Replacing residues in a nanobody against a WbqC family protein

The target was a WbqC family protein from a Flavobacteriales bacterium: MNSIVATLPYGGSITLWAYMVQATHVILEKHDHYQKQTQRNRLYIHGANGKLLLSIPVKHLGKEGHQHYKDVQIDNSFSWQGQHWKSLEAAYRSSPYFEFYEDEIEFIFQKRFTNLYAFNNTFFKIIQGLLGVSFELSFTQSYDKEVGHHDIRPQQEVKSNPTVAEVSYTQVFADKHGFIPNLSVLDLLFNKGPESLYLLRNCSLSK

The starting nanobody, numbered sequentially along its chain, was: QVQLQESGGGLVQAGGSLRLSCAASGNIFIFNLMGWYRQAPGKEREFVAAIKGDGKAAYADSVKGRFTISRDNAKNTVYLQMNSLKPEDTAVYYCASESWIYWGQGTQVTVSS

The predicted pose of the binder on its target:
Amino acid sequence: MNSIVATLPYGGSITLWAYMVQATHVILEKHDHYQKQTQRNRLYIHGANGKLLLSIPVKHLGKEGHQHYKDVQIDNSFSWQGQHWKSLEAAYRSSPYFEFYEDEIEFIFQKRFTNLYAFNNTFFKIIQGLLGVSFELSFTQSYDKEVGHHDIRPQQEVKSNPTVAEVSYTQVFADKHGFIPNLSVLDLLFNKGPESLYLLRNCSLSK
Amino acid sequence: QVQLQESGGGLVQAGGSLRLSCAASGNIFIFNLMGWYRQAPGKEREFVAAIKGDGKAAYADSVKGRFTISRDNAKNTVYLQMNSLKPEDTAVYYCASESWIYWGQGTQVTVSS
Repeated sequence: MNSIVATLPYGGSITLWAYMVQATHVILEKHDHYQKQTQRNRLYIHGANGKLLLSIPVKHLGKEGHQHYKDVQIDNSFSWQGQHWKSLEAAYRSSPYFEFYEDEIEFIFQKRFTNLYAFNNTFFKIIQGLLGVSFELSFTQSYDKEVGHHDIRPQQEVKSNPTVAEVSYTQVFADKHGFIPNLSVLDLLFNKGPESLYLLRNCSLSK
Repeated sequence: QVQLQESGGGLVQAGGSLRLSCAASGNIFIFNLMGWYRQAPGKEREFVAAIKGDGKAAYADSVKGRFTISRDNAKNTVYLQMNSLKPEDTAVYYCASESWIYWGQGTQVTVSS
């Protein structure tokens, strides 16, 4: 039995998805505090000008500062869904599989969300379905700093030195910028399509 | 548990056509990304075509315009219509399902010049 514990991301990196698809049981953290500048509201794509950050704007709850991740509100005063979709379209429309996945991914950028965790959970399910991966999925019932499973959460923190999955494939703009590793799993999906799960399952991850 | 059974392979002259079938049985997931892969001797397995449950399809560049994937969801069957066949299409063709966890045993396609 190979179980992992991970933070629920905005989309998720190739490395995170490699860990998840190589596990038999994925446990998503639901009781952590929100931390800025993390994968909780950030993902990276390979745009025409190189590595591009997409960041979901979140509402600040002011002077008290700290809030649980599951309670974070999206700041919809910004047109972020339209901007993120346009960035994805510009980066990937010329990729082999953008049109194959377009409708499912565009959906999450057209539906209104107010809660960040709910948005990320819905996006997780869409990506899981597009990859076609079936693993046992559950959620933590409380936050524990130490867990009895393989804990990926520290690698998802700002100051981590994470393992990077070794996945090799052709990227749309690699001629201009070279290969950029460990981007959003969307980069893999749009470039490799139905082969993406195989690549994630068979890639090397360090200890 | 899913079982996949390919049929329809054989020997065909260059420029000819074949239609492969893949019948799926067992506990098939509704989301059901299904597809065809092929492997020539001494080569790595390569993607040919895939189809989603809603009928949207994708193809490898080498087969676009010549191959058509389709599905009959009532019969849990996926088809690959192969037209304008070339000697380089010679391979064992595998049906795959459920995130490429389940594979058929393969059916041989041989295209003579």

All structures and changes in binding described here were predicted by computation rather than measured.

The first candidate made four replacements in the nanobody: I to S at position 30, F to Y at 31 and L to F at 33, all in CDR1, and W to R at 100 in CDR3. I30 and F31 had no lasting contact, L33 lay against the target's F100, and W100 grazed its P194. The set was predicted to improve binding and became the incumbent. F33 reached the target's F100, E104 and L130, R100 hydrogen-bonded to the backbone of its L131, and S30 and Y31 made no lasting contact. Either the broader ring or the new bond may have helped, but neither was tested separately.

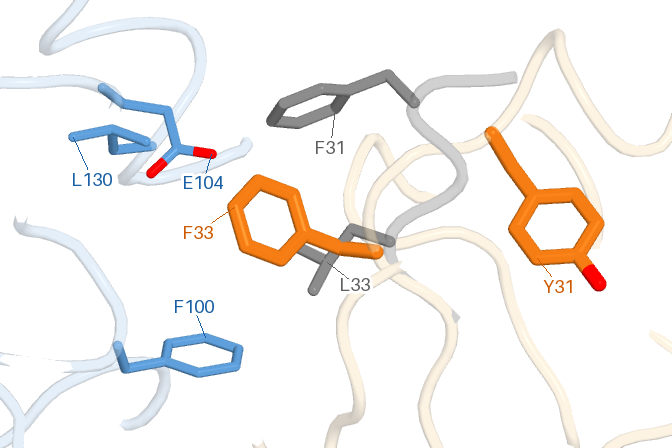
L to F at 33 and F to Y at 31 near the target's F100, E104 and L130, with the old binder laid onto the new pose, old side chains gray, new ones orange and target residues blue. Dashes in these pictures mark polar contacts in a single prediction; the text counts only contacts that most of the models share.

Next came F back to L at position 33, removing the ring that touched the target's F100, E104 and L130. This was expected to be a weaker binder and was dropped. It had no reliable pose, though the result suggested that the ring mattered in this arrangement.

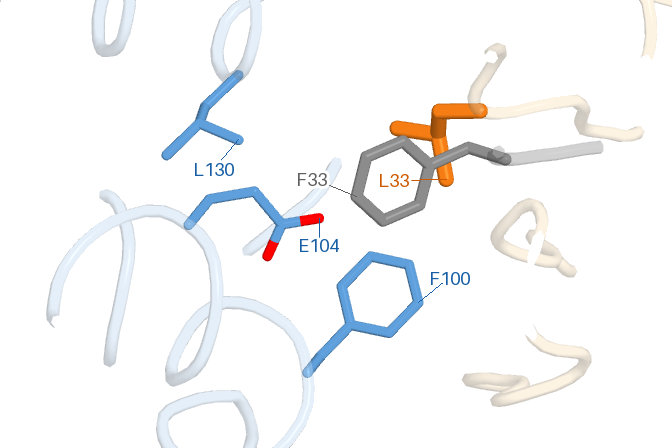
F to L at 33, with the target's F100, E104 and L130.

In CDR2, K to L at position 52 replaced a lysine that lay against the target's F100, hydrogen-bonded to its backbone and formed salt bridges with D103 and E104. Binding was predicted to be greatly impaired, so the incumbent stayed. No dependable pose emerged. Leucine can form neither salt bridges nor side-chain hydrogen bonds, and presumably nothing here compensated.

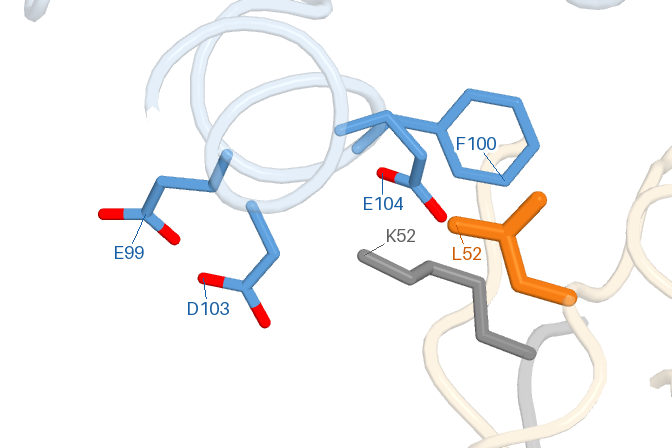
K to L at 52, with the target's E99, F100, D103 and E104.

Another candidate combined F to L at position 33, K to L at 52 and D to S at 54. F33 and K52 had the contacts just described, while D54 sat near the like charge of the target's D103. The combination was expected to be a stronger binder and took over as incumbent. The pose shifted, putting L33 against the target's F100 and P194, L52 against F100 and L130, and S54 within hydrogen-bonding reach of E104. The nanobody's A50 moved from F100 to P194, its K56 bonded to the backbone of E99, and its E98 met V133, while its E44 left Y198. Relief of charge repulsion and a different hydrophobic fit were both plausible causes. Replacements that were unfavorable alone could evidently belong to a favorable set.

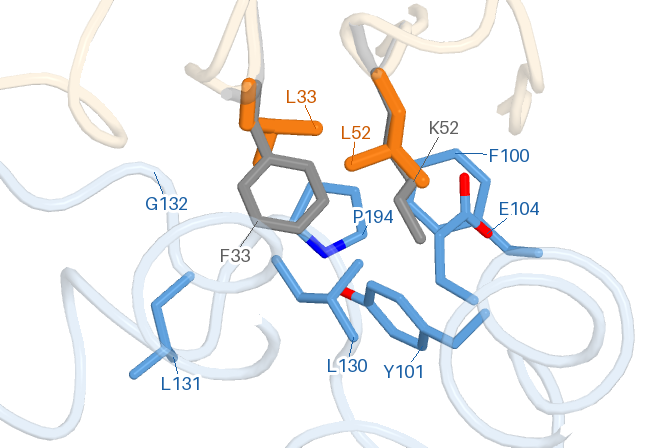
F to L at 33 and K to L at 52, with the old binder laid onto the new pose beside target residues including F100, E104, L130 and P194.

The nanobody's R100 now rested on the target's Y198, and R to F at position 100 put an aromatic ring there. The prediction was for impaired binding, and arginine stayed. The phenylalanine still touched Y198, so the contacts offered little explanation.

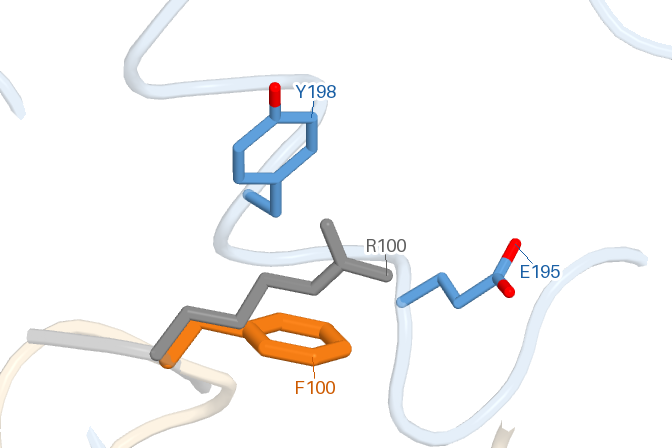
R to F at 100, with the target's E195 and Y198.

One candidate joined L to F at position 33, A to V at 58, E to D at 98 and R to K at 100. On the target, L33 touched F100 and P194, A58 touched Y97 and F100, and R100 touched Y198. The nanobody's E98 lay along G132 to S134, hydrogen-bonded to S134 and R201, and formed a salt bridge with R201. A much weaker binder was expected, and the set was discarded. It yielded no trustworthy pose. Larger side chains at 33 and 58 may have crowded the shifted interface, but no single replacement could be blamed.

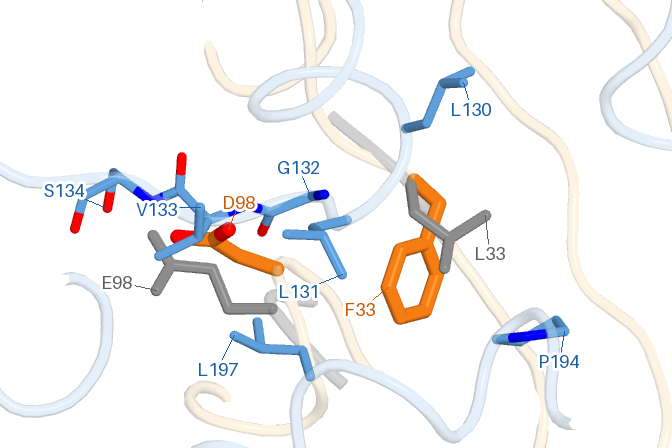
E to D at 98 and L to F at 33, laid onto the incumbent's pose near the target's L130 to S134, P194 and L197.

With R to I at position 100, a branched hydrophobic residue replaced the arginine lying on the target's Y198. This was predicted to impair binding and was not kept. The isoleucine touched the target's R201 instead, apparently a poor exchange for arginine's long, charged side chain.

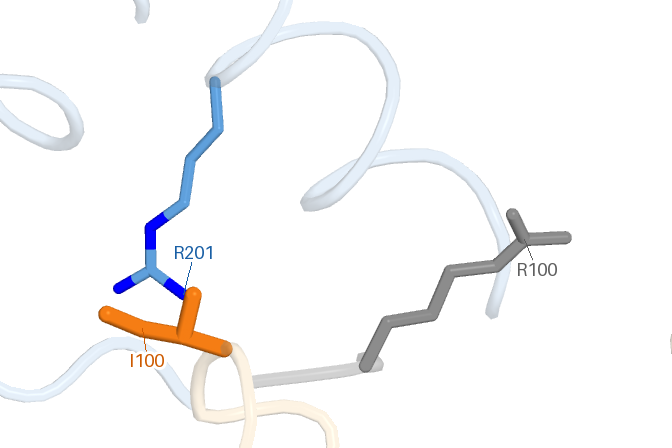
R to I at 100 beside the target's R201, with the old binder laid onto the new pose.

S to G at position 99 removed a CDR3 side chain that hydrogen-bonded to the backbone of the target's P194 and pressed against L197. The candidate was expected to be a much stronger binder and became the incumbent. G99 only brushed the target's L197, Y198 and R201, but the nanobody's framework residue Y37 gained packing against E195. Glycine's small size and backbone freedom may have let its neighbors settle better, outweighing the lost hydrogen bond.

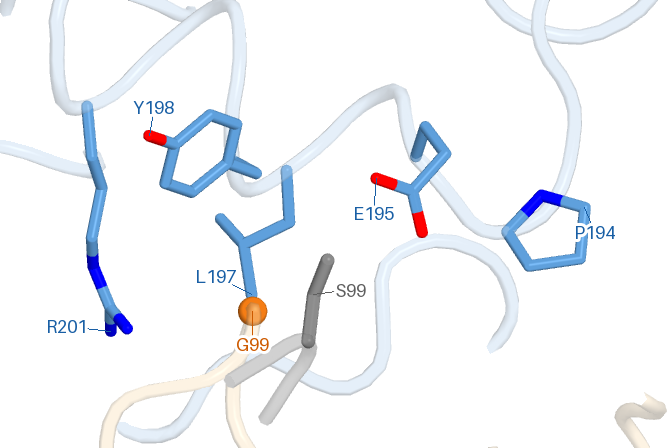
S to G at 99, with the target's P194, E195, L197, Y198 and R201.

The next candidate carried F to S at position 29, S to R at 30, R to M at 100 and I to L at 101. On the target, F29 covered Q128 and G129, S30 skimmed G132 and S134, and I101 touched R201. The nanobody's R100 now formed a salt bridge with E195 besides touching Y198. Together the replacements were predicted to impair binding, and the incumbent stood. S29 and R30 found no stable partners, M100 kept only Y198, L101 kept R201, and the nanobody's Y37 lost its hydrogen bond and packing with E195. The losses in CDR1 and around E195 could each have contributed.

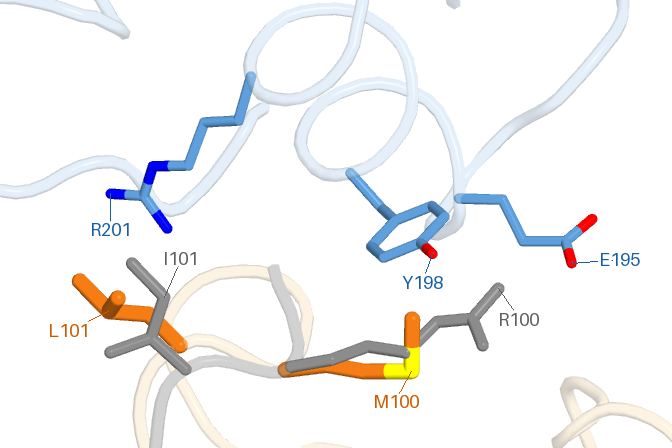
R to M at 100 and I to L at 101, with the target's E195, Y198 and R201.

L to F at position 52 and A to P at 57 were then tried with E to D at 98 and G to F at 99. L52 nestled against the target's F100, Y101 and L130, and A57 grazed F100. The nanobody's E98 held V133, S134 and R201, and G99 lightly met L197, Y198 and R201. Predicted binding was severely impaired, and nothing was carried forward. No credible pose was found. A ring at 99, where removing a side chain had helped, was one suspect among several.

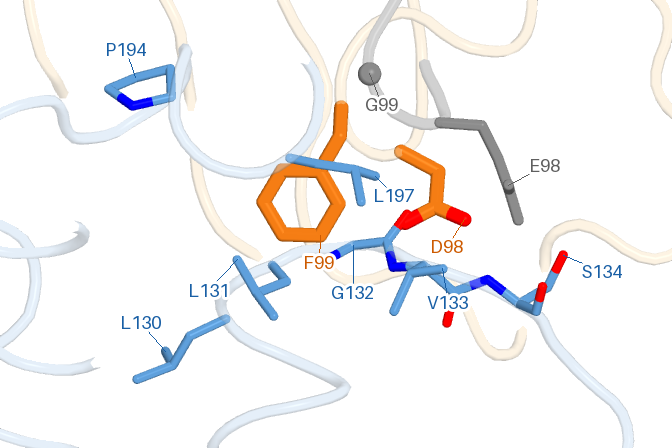
E to D at 98 and G to F at 99, laid onto the incumbent's pose near the target's L130 to S134, P194 and L197.

F to S at position 29 and S to R at 30 returned, this time with R to F at 100. The old residues touched the target's Q128 and G129, its G132 and S134, and its E195 and Y198, respectively. This was expected to be a far weaker binder and was set aside. S29 and R30 again lacked stable contacts, the new phenylalanine lay on the target's P194, and the backbone of the nanobody's E98 lost its hydrogen bond to R201. Disruption in both loops probably added up.

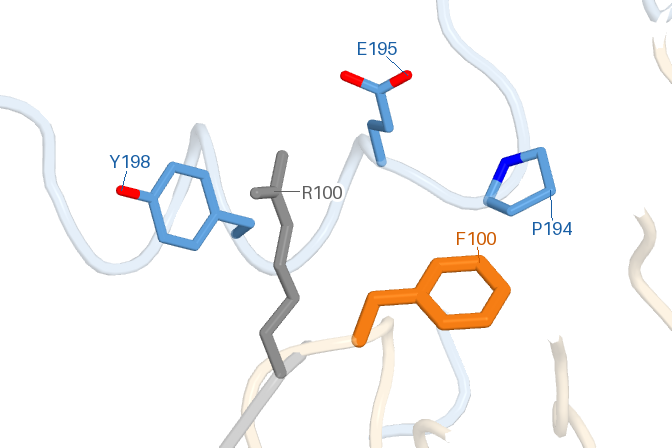
R to F at 100, with the target's P194, E195 and Y198.

R to K at position 100 changed only the residue that paired with the target's E195 and lay on Y198. The replacement was predicted to impair binding sharply, so arginine remained. Lysine preserved both interactions, but the nanobody's Y37 lost its packing on E195 and its E98 lost the backbone bond to R201. Positive charge alone seemed insufficient, and arginine's reach and flat guanidinium group may have helped position the surrounding residues.

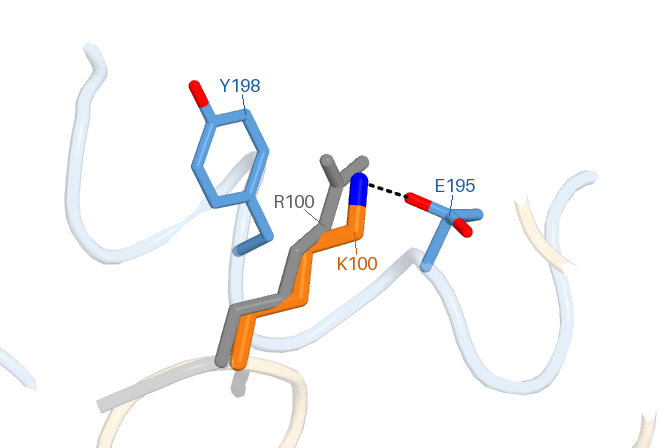
R to K at 100, with the target's E195 and Y198.

In CDR2, K to F at position 56 replaced a lysine that hydrogen-bonded to the backbone of the target's E99, lay against F100 and formed a salt bridge with D103. The result was expected to be a much weaker binder and was rejected. F56 scarcely reached F100, and the nanobody's distant E98 lost contacts with V133 and S134. Removing the charged anchor appeared to loosen the wider interface.

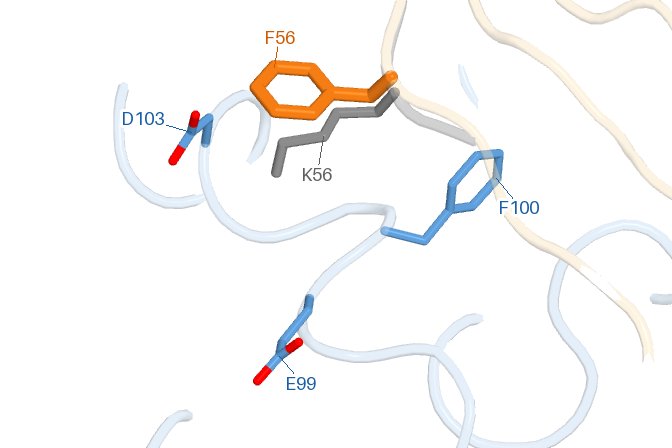
K to F at 56, with the target's E99, F100 and D103.

I to L at position 101 was tested alone, at a residue that touched the target's R201. Binding was predicted to improve, making this the incumbent. L101 also touched R201, so the contacts did not explain the gain. The earlier set containing this replacement had apparently masked its benefit.

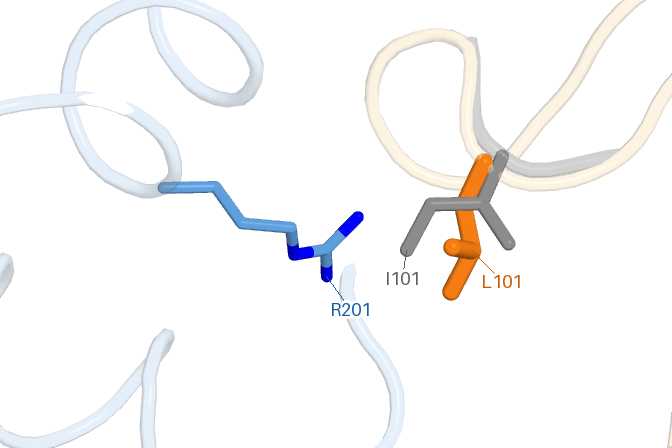
I to L at 101, with the target's R201.

A to G at position 57 removed a methyl group from a residue that only skimmed the target's F100. Predicted binding was essentially unchanged, and alanine was retained. Glycine skimmed F100 too, and the nanobody's K56 lost its salt bridge with D103, evidently at little net cost.

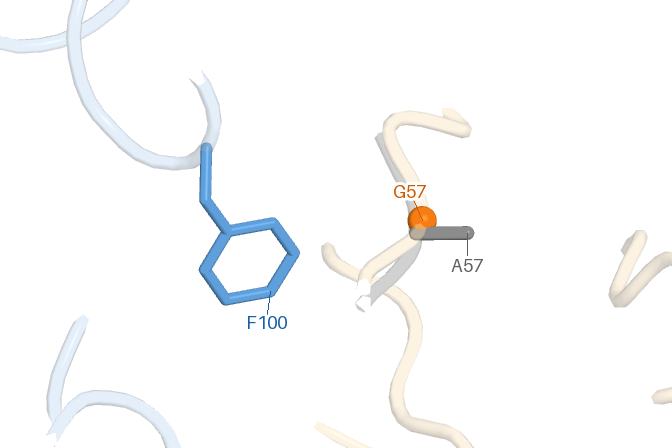
A to G at 57, with the target's F100.

E to D at position 98 shortened the acid that lay on the target's V133 and S134 and bonded to S134 and R201. The candidate was expected to bind about as well as the incumbent, which stayed. D98 gave up the packing and the bond to the S134 backbone but kept its hydrogen bonds to the S134 side chain and R201, along with the salt bridge. Those polar links probably mattered more than length.

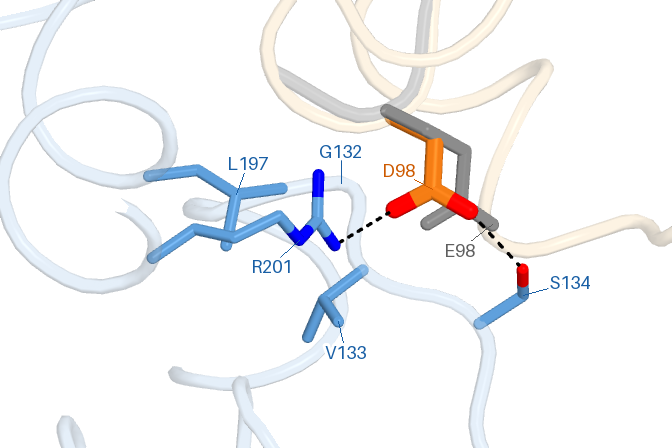
E to D at 98, with the target's G132, V133, S134, L197 and R201.

K to Y at position 56 put a hydroxyl-bearing ring in place of the lysine that engaged the target's E99, F100 and D103. A large impairment of binding was predicted, and lysine was kept. No reliable pose resulted. Both aromatic replacements had now fared badly, suggesting that this acidic edge suited a flexible, positive side chain.

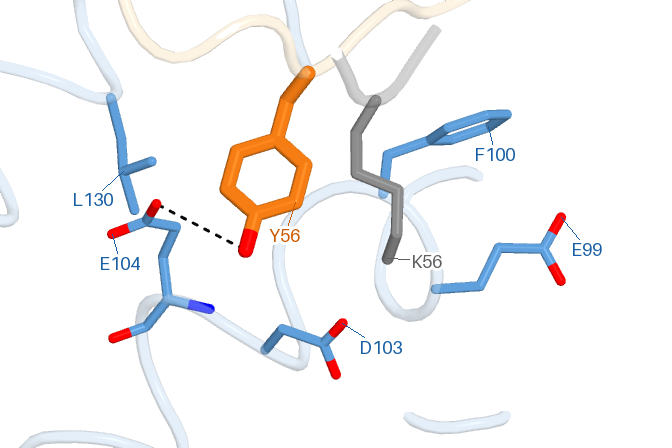
K to Y at 56, with the target's E99, F100, D103, E104 and L130.

Y to I at position 31 changed a CDR1 residue with no lasting target contact. This was expected to be a stronger binder and became the incumbent. I31 made no lasting contact either, but the nanobody's S30 gained a hydrogen bond to the target's S134, and its E98 gained packing on L197. The effect was probably indirect, through the shape of the loop.

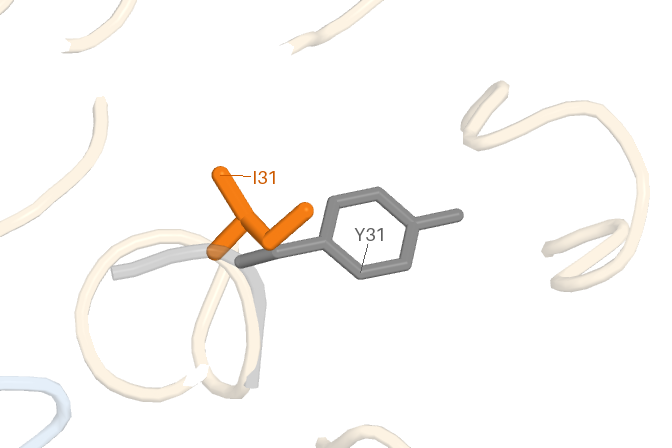
Y to I at 31, with no target residue near enough to be drawn.

That candidate was the best overall, with a confidently modelled interface, and was expected to be a much stronger binder than the starting nanobody. It carried the replacements S30, I31, L52, S54, G99, R100 and L101: QVQLQESGGGLVQAGGSLRLSCAASGNIFSINLMGWYRQAPGKEREFVAAILGSGKAAYADSVKGRFTISRDNAKNTVYLQMNSLKPEDTAVYYCASEGRLYWGQGTQVTVSS

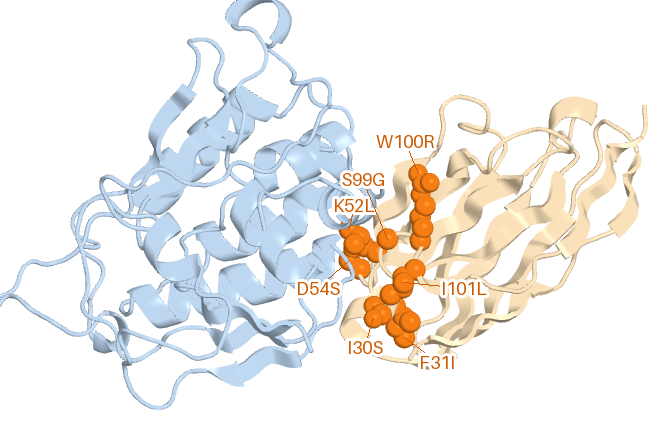
The final complex, with the target pale blue, the nanobody pale orange and side chains that differ from the start as orange spheres.

The predictions favored hydrophobic cover for the target's F100, P194 and neighbors, supplied by the nanobody's L33, F47, A50, L52 and A58, with F29 resting on Q128 and G129. Around that core, they favored lysine at nanobody position 56 facing the target's E99 and D103, and an acid at 98 for S134 and R201. The nanobody's Y37 and R100 engaged E195, with the arginine also lying on Y198. Glycine at 99, leucine at 101 and isoleucine at 31 each improved predicted binding without adding direct contacts of note.

The predictions argued against aromatic rings at 56, against every alternative tried for R100, even lysine, and more tentatively against an acid at 54 near the target's D103. Preferences at 33 and 52 depended on the accompanying replacements and the pose, so those positions were best judged together.